# Minibinder substitutions against a Polaromonas sulfotransferase

The target was a sulfotransferase family protein from Polaromonas eurypsychrophila, possibly just one domain of it. The site spanned several helices and loops, mixing basic side chains with hydrophobic patches, and faced two helices of a 72-residue minibinder.

Target sequence: MNYLSISMAKYSKILITGLGRSGTTAVASIIKNIGYFLGEEVSHASLEDFYLRRLLASGEIDSVRTELYRRCEKHDLVAYKDPKLFGLHGQKLLSKITNDWLYIFVIRDVLSISRRNVKSIGVELDAALLNATHSQLKLINFYKKVKLSNPTYIVSFEQLNSIEEFLKEFTSFLGFDMSTQQLDDLRVSVGIDKGRYLSIANIKI

Starting binder: DREELEEFLEEVEFAIREVDKLKEKFYKAKEKAREEGDKEKEEEFDKLEDIYDWIDNQLEDIAEKIEDLLDE

Computed backbone of the complex, before any changes:
């Protein structure tokens, strides 16, 4: 669902990253429902493009750049969500793209992430805390690099629990001047995605 | 030395790629389980994704340490 013309978008090119289980999929759903193209074959559970994810993981960063700009030639609004964008290979993309790409960084309380890892993986809490803390330090260090050349925006998982206020603030930042009805329509569309694609993300919309 | 470290880095990067292939299989299996209404299988594959995300992070940390040694 497209709410506004391309001439109103402040950022036409968006990259979304963050720790696993921090809410990146919910942010990707919001971006998708505003009208950004995420790819031809995206995961229903994660909203990650299968092709770009494979290229990024294998370190084929020039191919990632080429595909992103191919999409920009065909679509007015382009986005890509991948937790690996702040990883070893993904950080190298920054030097290959123009400085008009907005990076969105999604964060969440590391204790909450760690408790999920204890439950899912069976590691001890201290190991889970160290791992989550190291990963978040990596994310923040990458944010510091990105902000030197590119626009950035930080989203906390906790803001998503107040979805109406978040959507108003977030769409305004992106340059979309949405009415109360348009914001409610967006919220409903993201809730449909939650029922279909985000059921395991456990985020209230 | 240096040549051994470069070989180790290549092996770690290969392992990262193989882990990512398995994660992709788990994503697809989880989606299929959800579509079929099989909540137990969906949860099992969700846990496998978390396990392999953890492994991926450890391998990337090792690769970064090897690259640091190569830059010395």

Nothing here was measured experimentally; the structures and binding effects are all computational predictions. Each variant was built on and compared with the parent, meaning the best design up to that point. Substitutions always refer to the binder, and target residues are marked as such.

## Contacts along both binder helices

The first variant was K23Y/K28Y/E64A. K23 had sat near the target's like-charged R53 and K84, K28 against target F50, and E64 in a salt bridge with target K138. Predicted affinity was essentially unchanged, so the parent stayed. Y23 packed on target R53, Y28 kept the F50 contact and hydrogen-bonded to target R54, and A64 made no lasting contact. Gains on helix 1 may have offset the lost bridge.

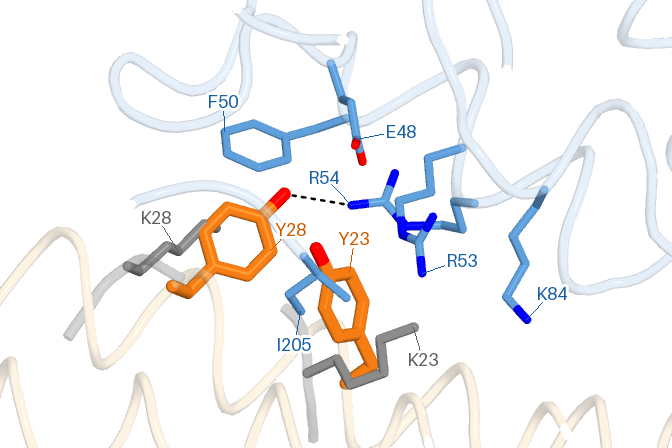
K23Y/K28Y near target F50, R53 and R54, with old side chains gray, new ones orange and target residues blue. Dashes in these pictures mark polar contacts in a single prediction; only those that persist from model to model count as bonds in the text.

In E31V/E42D/E64L, E31 had hydrogen-bonded to target S43, E42 had touched target I200, and E64 had paired with target K138. Binding dropped, per the model, which could not place the binder reliably. Valine cannot make the side-chain bond to S43, one possible cause among several.

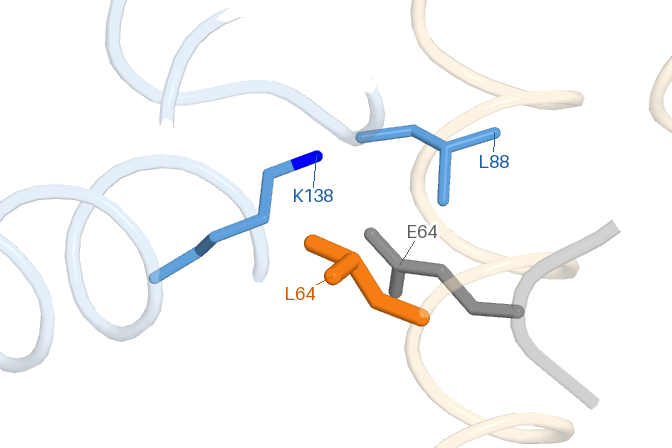
E64L beside target L88 and K138.

E42I/D50E/E64S changed the same I200 and K138 partners, plus D50, which had bridged target R21 and R116 and hydrogen-bonded to target S120. This was probably a worse binder, with no dependable pose. Glutamate keeps the charge, but its extra length may have misplaced the carboxylate.

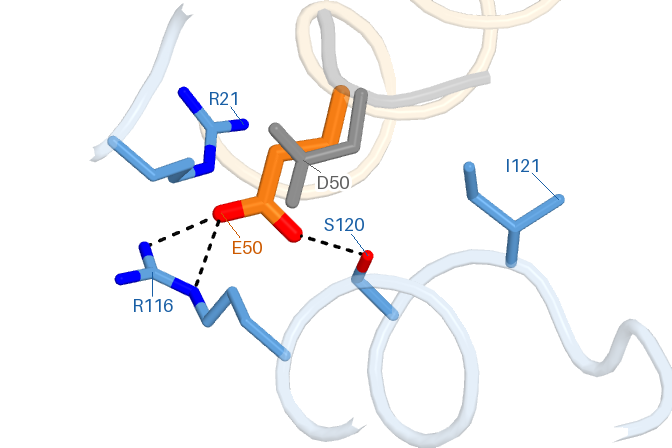
D50E among target R21, R116, S120 and I121.

K47Y/A63I replaced residues that only grazed target S120 and L88, respectively. Its predicted affinity came out behind the parent's, and its placement was uncertain. Such light contacts did not explain the loss.

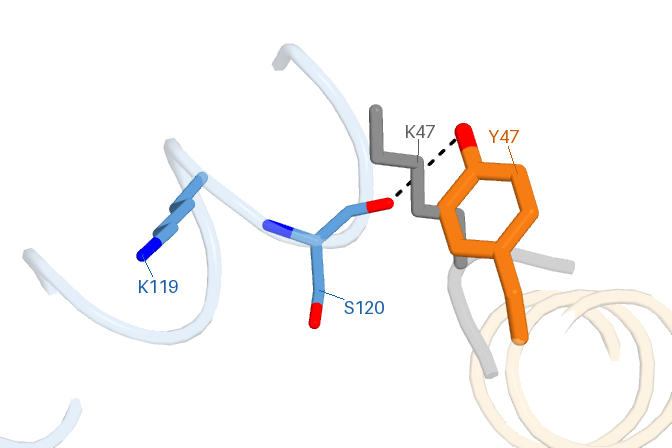
K47Y near target K119 and S120.

K47L/E60Y paired another change beside target S120 with one at E60, which had bridged target K84 and hydrogen-bonded to the backbone of target L88. Computed affinity was reduced, and no convincing complex emerged. Tyrosine may have been a poor stand-in for a carboxylate, though K47L could also have contributed.

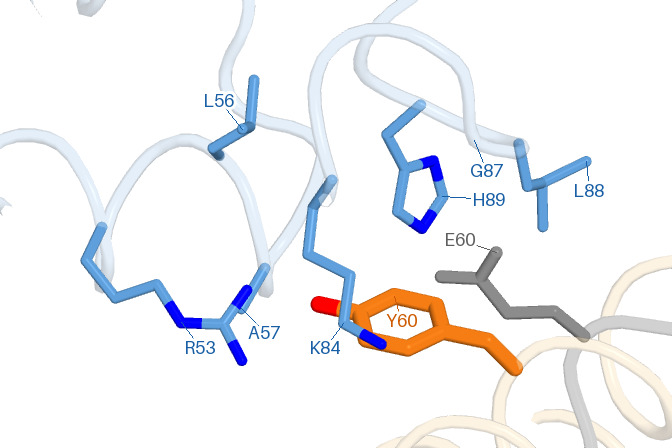
E60Y near target K84, G87, L88 and H89.

## The target's S43 loop and L88 region

E31D/E60D shortened the acids that had bonded to target S43 and to target K84 and L88. Modelled binding rose, and this became the parent. D31 kept S43 and added hydrogen bonds to the backbone of target H44 and A45. D60 held the L88 backbone while switching its salt bridge to target K138. Elsewhere, binder K30 met target A45, and binder E67 reached target L88 and K92. The shorter acids plausibly let both helices sit closer.

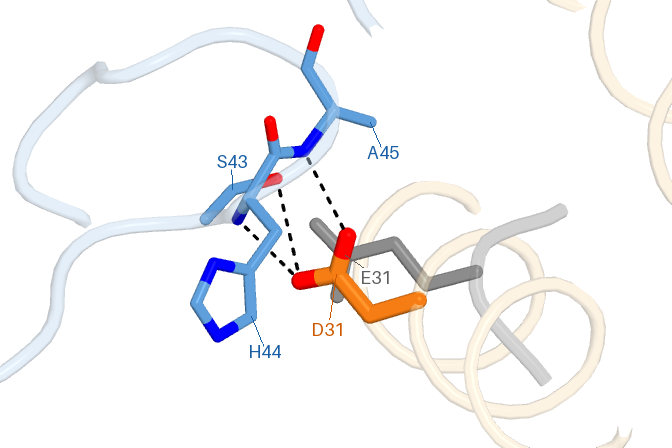
E31D at target S43, H44 and A45.

I51L/Q58N/E64M altered a packing contact with target I121, a hydrogen bond to target N131 and the E64 bridge to target K138. It was probably a better binder and was carried forward. L51 still packed on I121, N58 only brushed N131, and M64 lay against target L88 and K138. With D60 already pairing with that lysine, a flexible nonpolar residue at 64 may have been more useful than another acid.

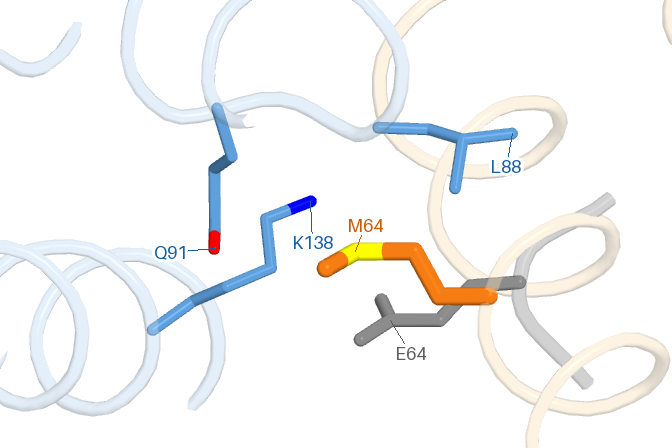
E64M with target L88, Q91 and K138.

## Around target R53 and the helix 2 contacts

In D20N/K23R, D20 had bridged target R53 and K84, while K23 had faced the positive charge of R53. Predicted affinity came out even, leaving the parent in place. N20 kept a hydrogen bond to R53, and R23 formed a salt bridge with target E48. The new ion pair perhaps compensated for those given up.

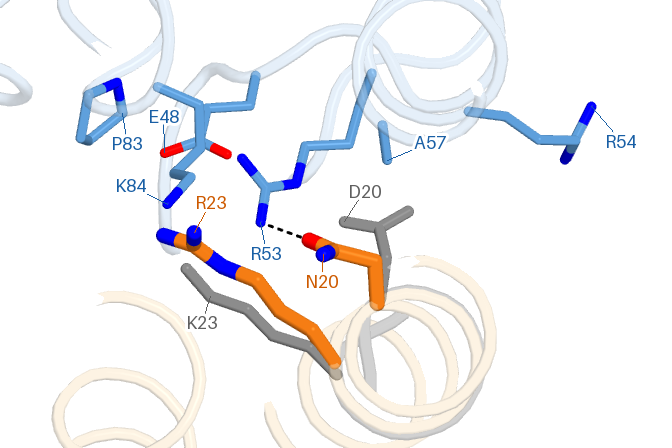
D20N/K23R near target E48, R53, A57 and K84.

K23R/Y27M/D61N revisited that lysine. Y27 had covered target S43, S46, E48, F50 and R53, and D61 had bonded to target H134 and K138. Predicted affinity improved, making this the parent. R23 again bridged E48, M27 packed on E48, F50 and R53, and N61 hydrogen-bonded to K138. Binder E24 also gained a bridge to R53. Gaining the E48 pair while keeping D20 may have helped, although no substitution was isolated.

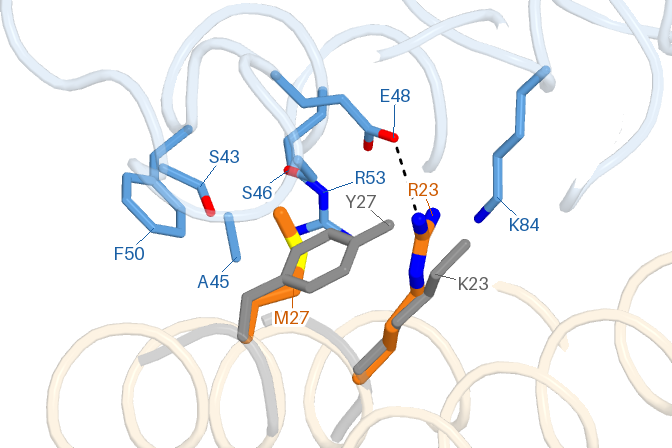
Y27M/K23R near target E48, F50 and R53.

E24K/K30E/D46L changed three charges. E24 had bridged target R53 and R54, K30 had packed on target A45 near R21, and D46 had bridged R21. Binding fell sharply, per the model. The pose shifted: K24 hardly reached R54, E30 had no steady partner, L46 just grazed target I200, and binder D31 lost its bond to target S43. Removing acids that faced arginines was the likely problem.

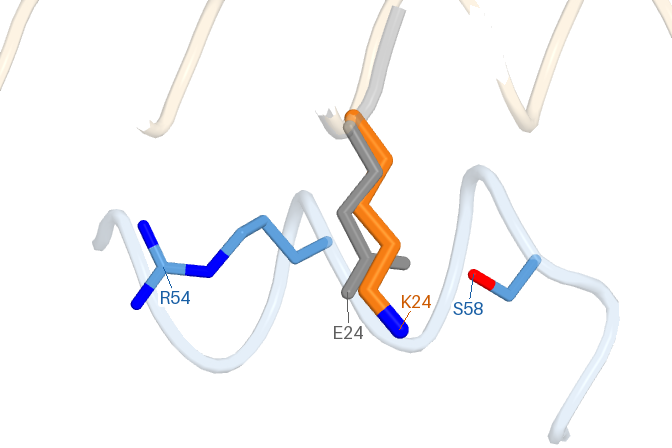
E24K near target R54 and S58, with the old binder laid onto the new pose.

In M27Q/R34Q/W54F, M27 had packed on target E48, F50 and R53, and R34 on target A45, R196 and Y197. W54 had covered target I121, V123, A127, A128 and N131. The result was probably a worse binder. Q27 hydrogen-bonded to target S46 and E48, Q34 kept only Y197, and F54 no longer reached either alanine. The smaller ring may have left that hydrophobic patch underfilled.

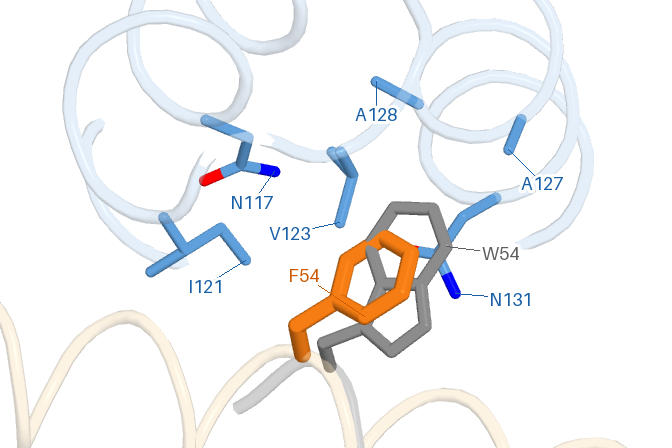
W54F against target I121, V123, A127, A128 and N131.

D20R/E24L/K47R replaced both acids paired with target R53, along with the lysine resting on target S120. Its computed affinity came out far behind. R20 hydrogen-bonded to target H89, L24 packed on target R53 and R54, and R47 skimmed target I121, while binder R23 lost its bridge to target E48. Packing apparently could not replace charge pairing on so basic a surface.

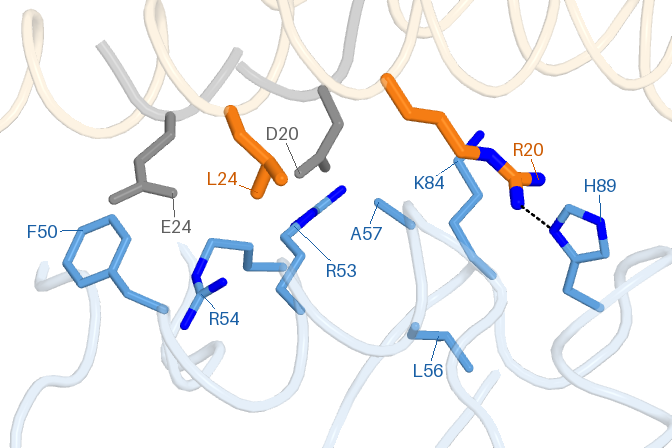
D20R/E24L near target R53, R54, K84 and H89.

E24L/K30I/K47L put aliphatic side chains where charged ones had met target R53 and R54, A45, and S120, respectively. Predicted affinity was greatly reduced. All three still packed on those partners, but the salt bridges at 24 were gone, and binder R34 lost target R196. Since D20 was intact this time, suspicion fell more on E24.

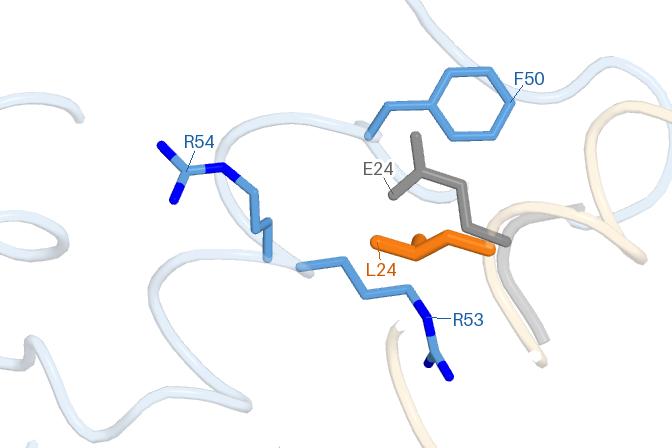
E24L beside target F50, R53 and R54.

E24K/D50Q/L51V changed the acid facing target R53 and R54, the acid facing target R21 and R116, and the leucine on target I121. Modelled binding dropped steeply, and no trustworthy pose was found. Losing carboxylates at both arginine pairs was a plausible cause.

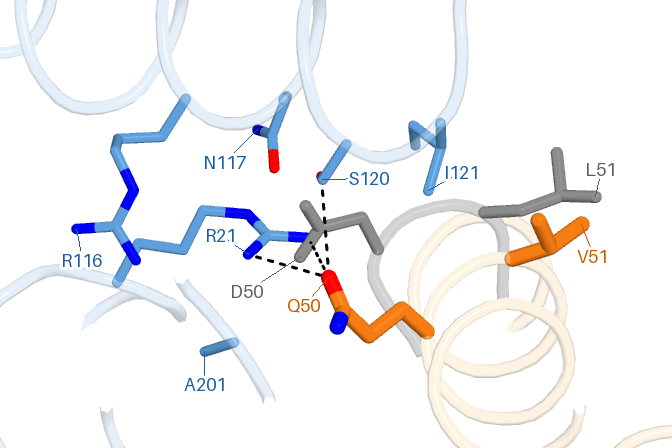
D50Q/L51V near target R21, R116, S120 and I121.

## The edges of the site

In E13L/K28R/R34Q, E13 had grazed target L88 and H89, K28 had packed on target F50, and R34 had lain against the like-charged target R196. This was probably a better binder, and it became the parent. L13 stayed peripheral, while R28 added a salt bridge to target E41. Q34 kept a hydrogen bond to the R196 backbone and added one to target H44. The new bridge and reduced repulsion may both have helped, though R34Q had also appeared in a losing combination.

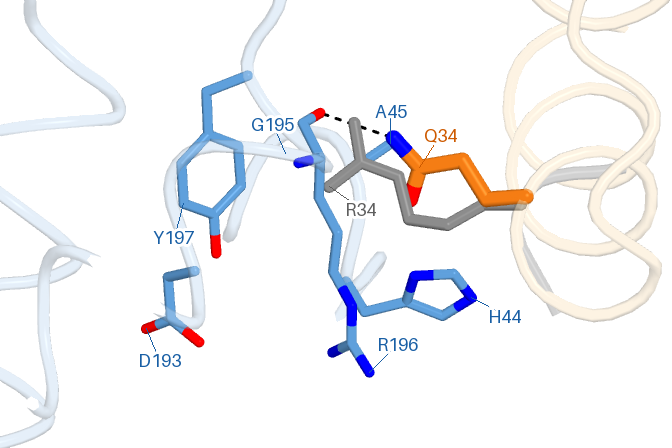
R34Q near target H44, A45, R196 and Y197.

I16M/D20N/D53Q changed light contacts with target A57 and K84 (I16) and target G20 (binder D53), plus the D20 bridge to target R53. Predicted affinity came out even, so the parent was kept. M16 and Q53 remained marginal, and N20 packed on A57 without the bridge. Asparagine again seemed tolerable at 20.

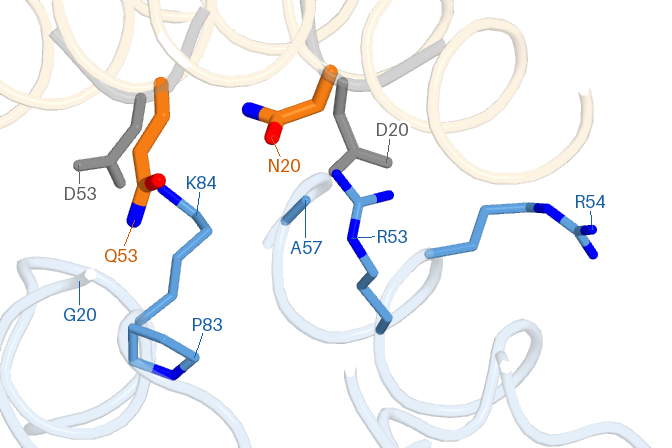
D20N/D53Q near target G20, R53, A57 and K84.

## What the target wants from a binder

The best design was the E13L/K28R/R34Q variant, which also carried E31D/E60D, I51L/Q58N/E64M and K23R/Y27M/D61N. It had a confidently modelled interface and was predicted to bind far better than the start.

Final binder: DREELEEFLEEVLFAIREVDKLREKFMRAKDKAQEEGDKEKEEEFDKLEDLYDWIDNNLDNIAMKIEDLLDE

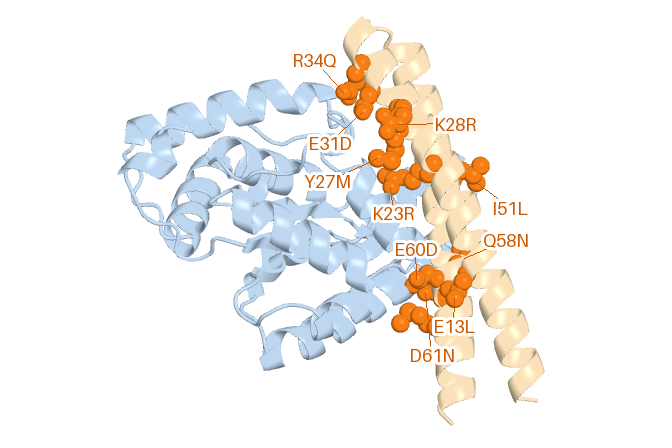
The final complex, with the target pale blue, the binder pale orange and side chains that differ from the start as orange spheres.

Because substitutions always came in groups, single-position lessons remain inferences. The predictions favor acids facing the target's arginines: binder E24 at R53 and R54, and binder D46 and D50 at R21 and R116. Every variant that replaced E24 scored far worse, whereas D20 appeared to accept asparagine. They also favor short aspartates at binder 31 and 60, where the target offers backbone hydrogen bonds at A45 and L88.

For packing, the predictions favor binder W54 on the target's I121 to N131 patch, with L51 beside it, M27 on target F50 and R53, and M64 on target L88 and K138. Arginines at binder 23 and 28 can reach target E48 and E41, and a neutral glutamine at 34 suits the surroundings of target R196.

They argue against lysine or leucine at 24, lengthening or neutralizing D50, tyrosine at 60 and shrinking W54. Binder K47 is also worth keeping, since every variant that changed it fell behind, though its modest contact with target S120 does not explain why.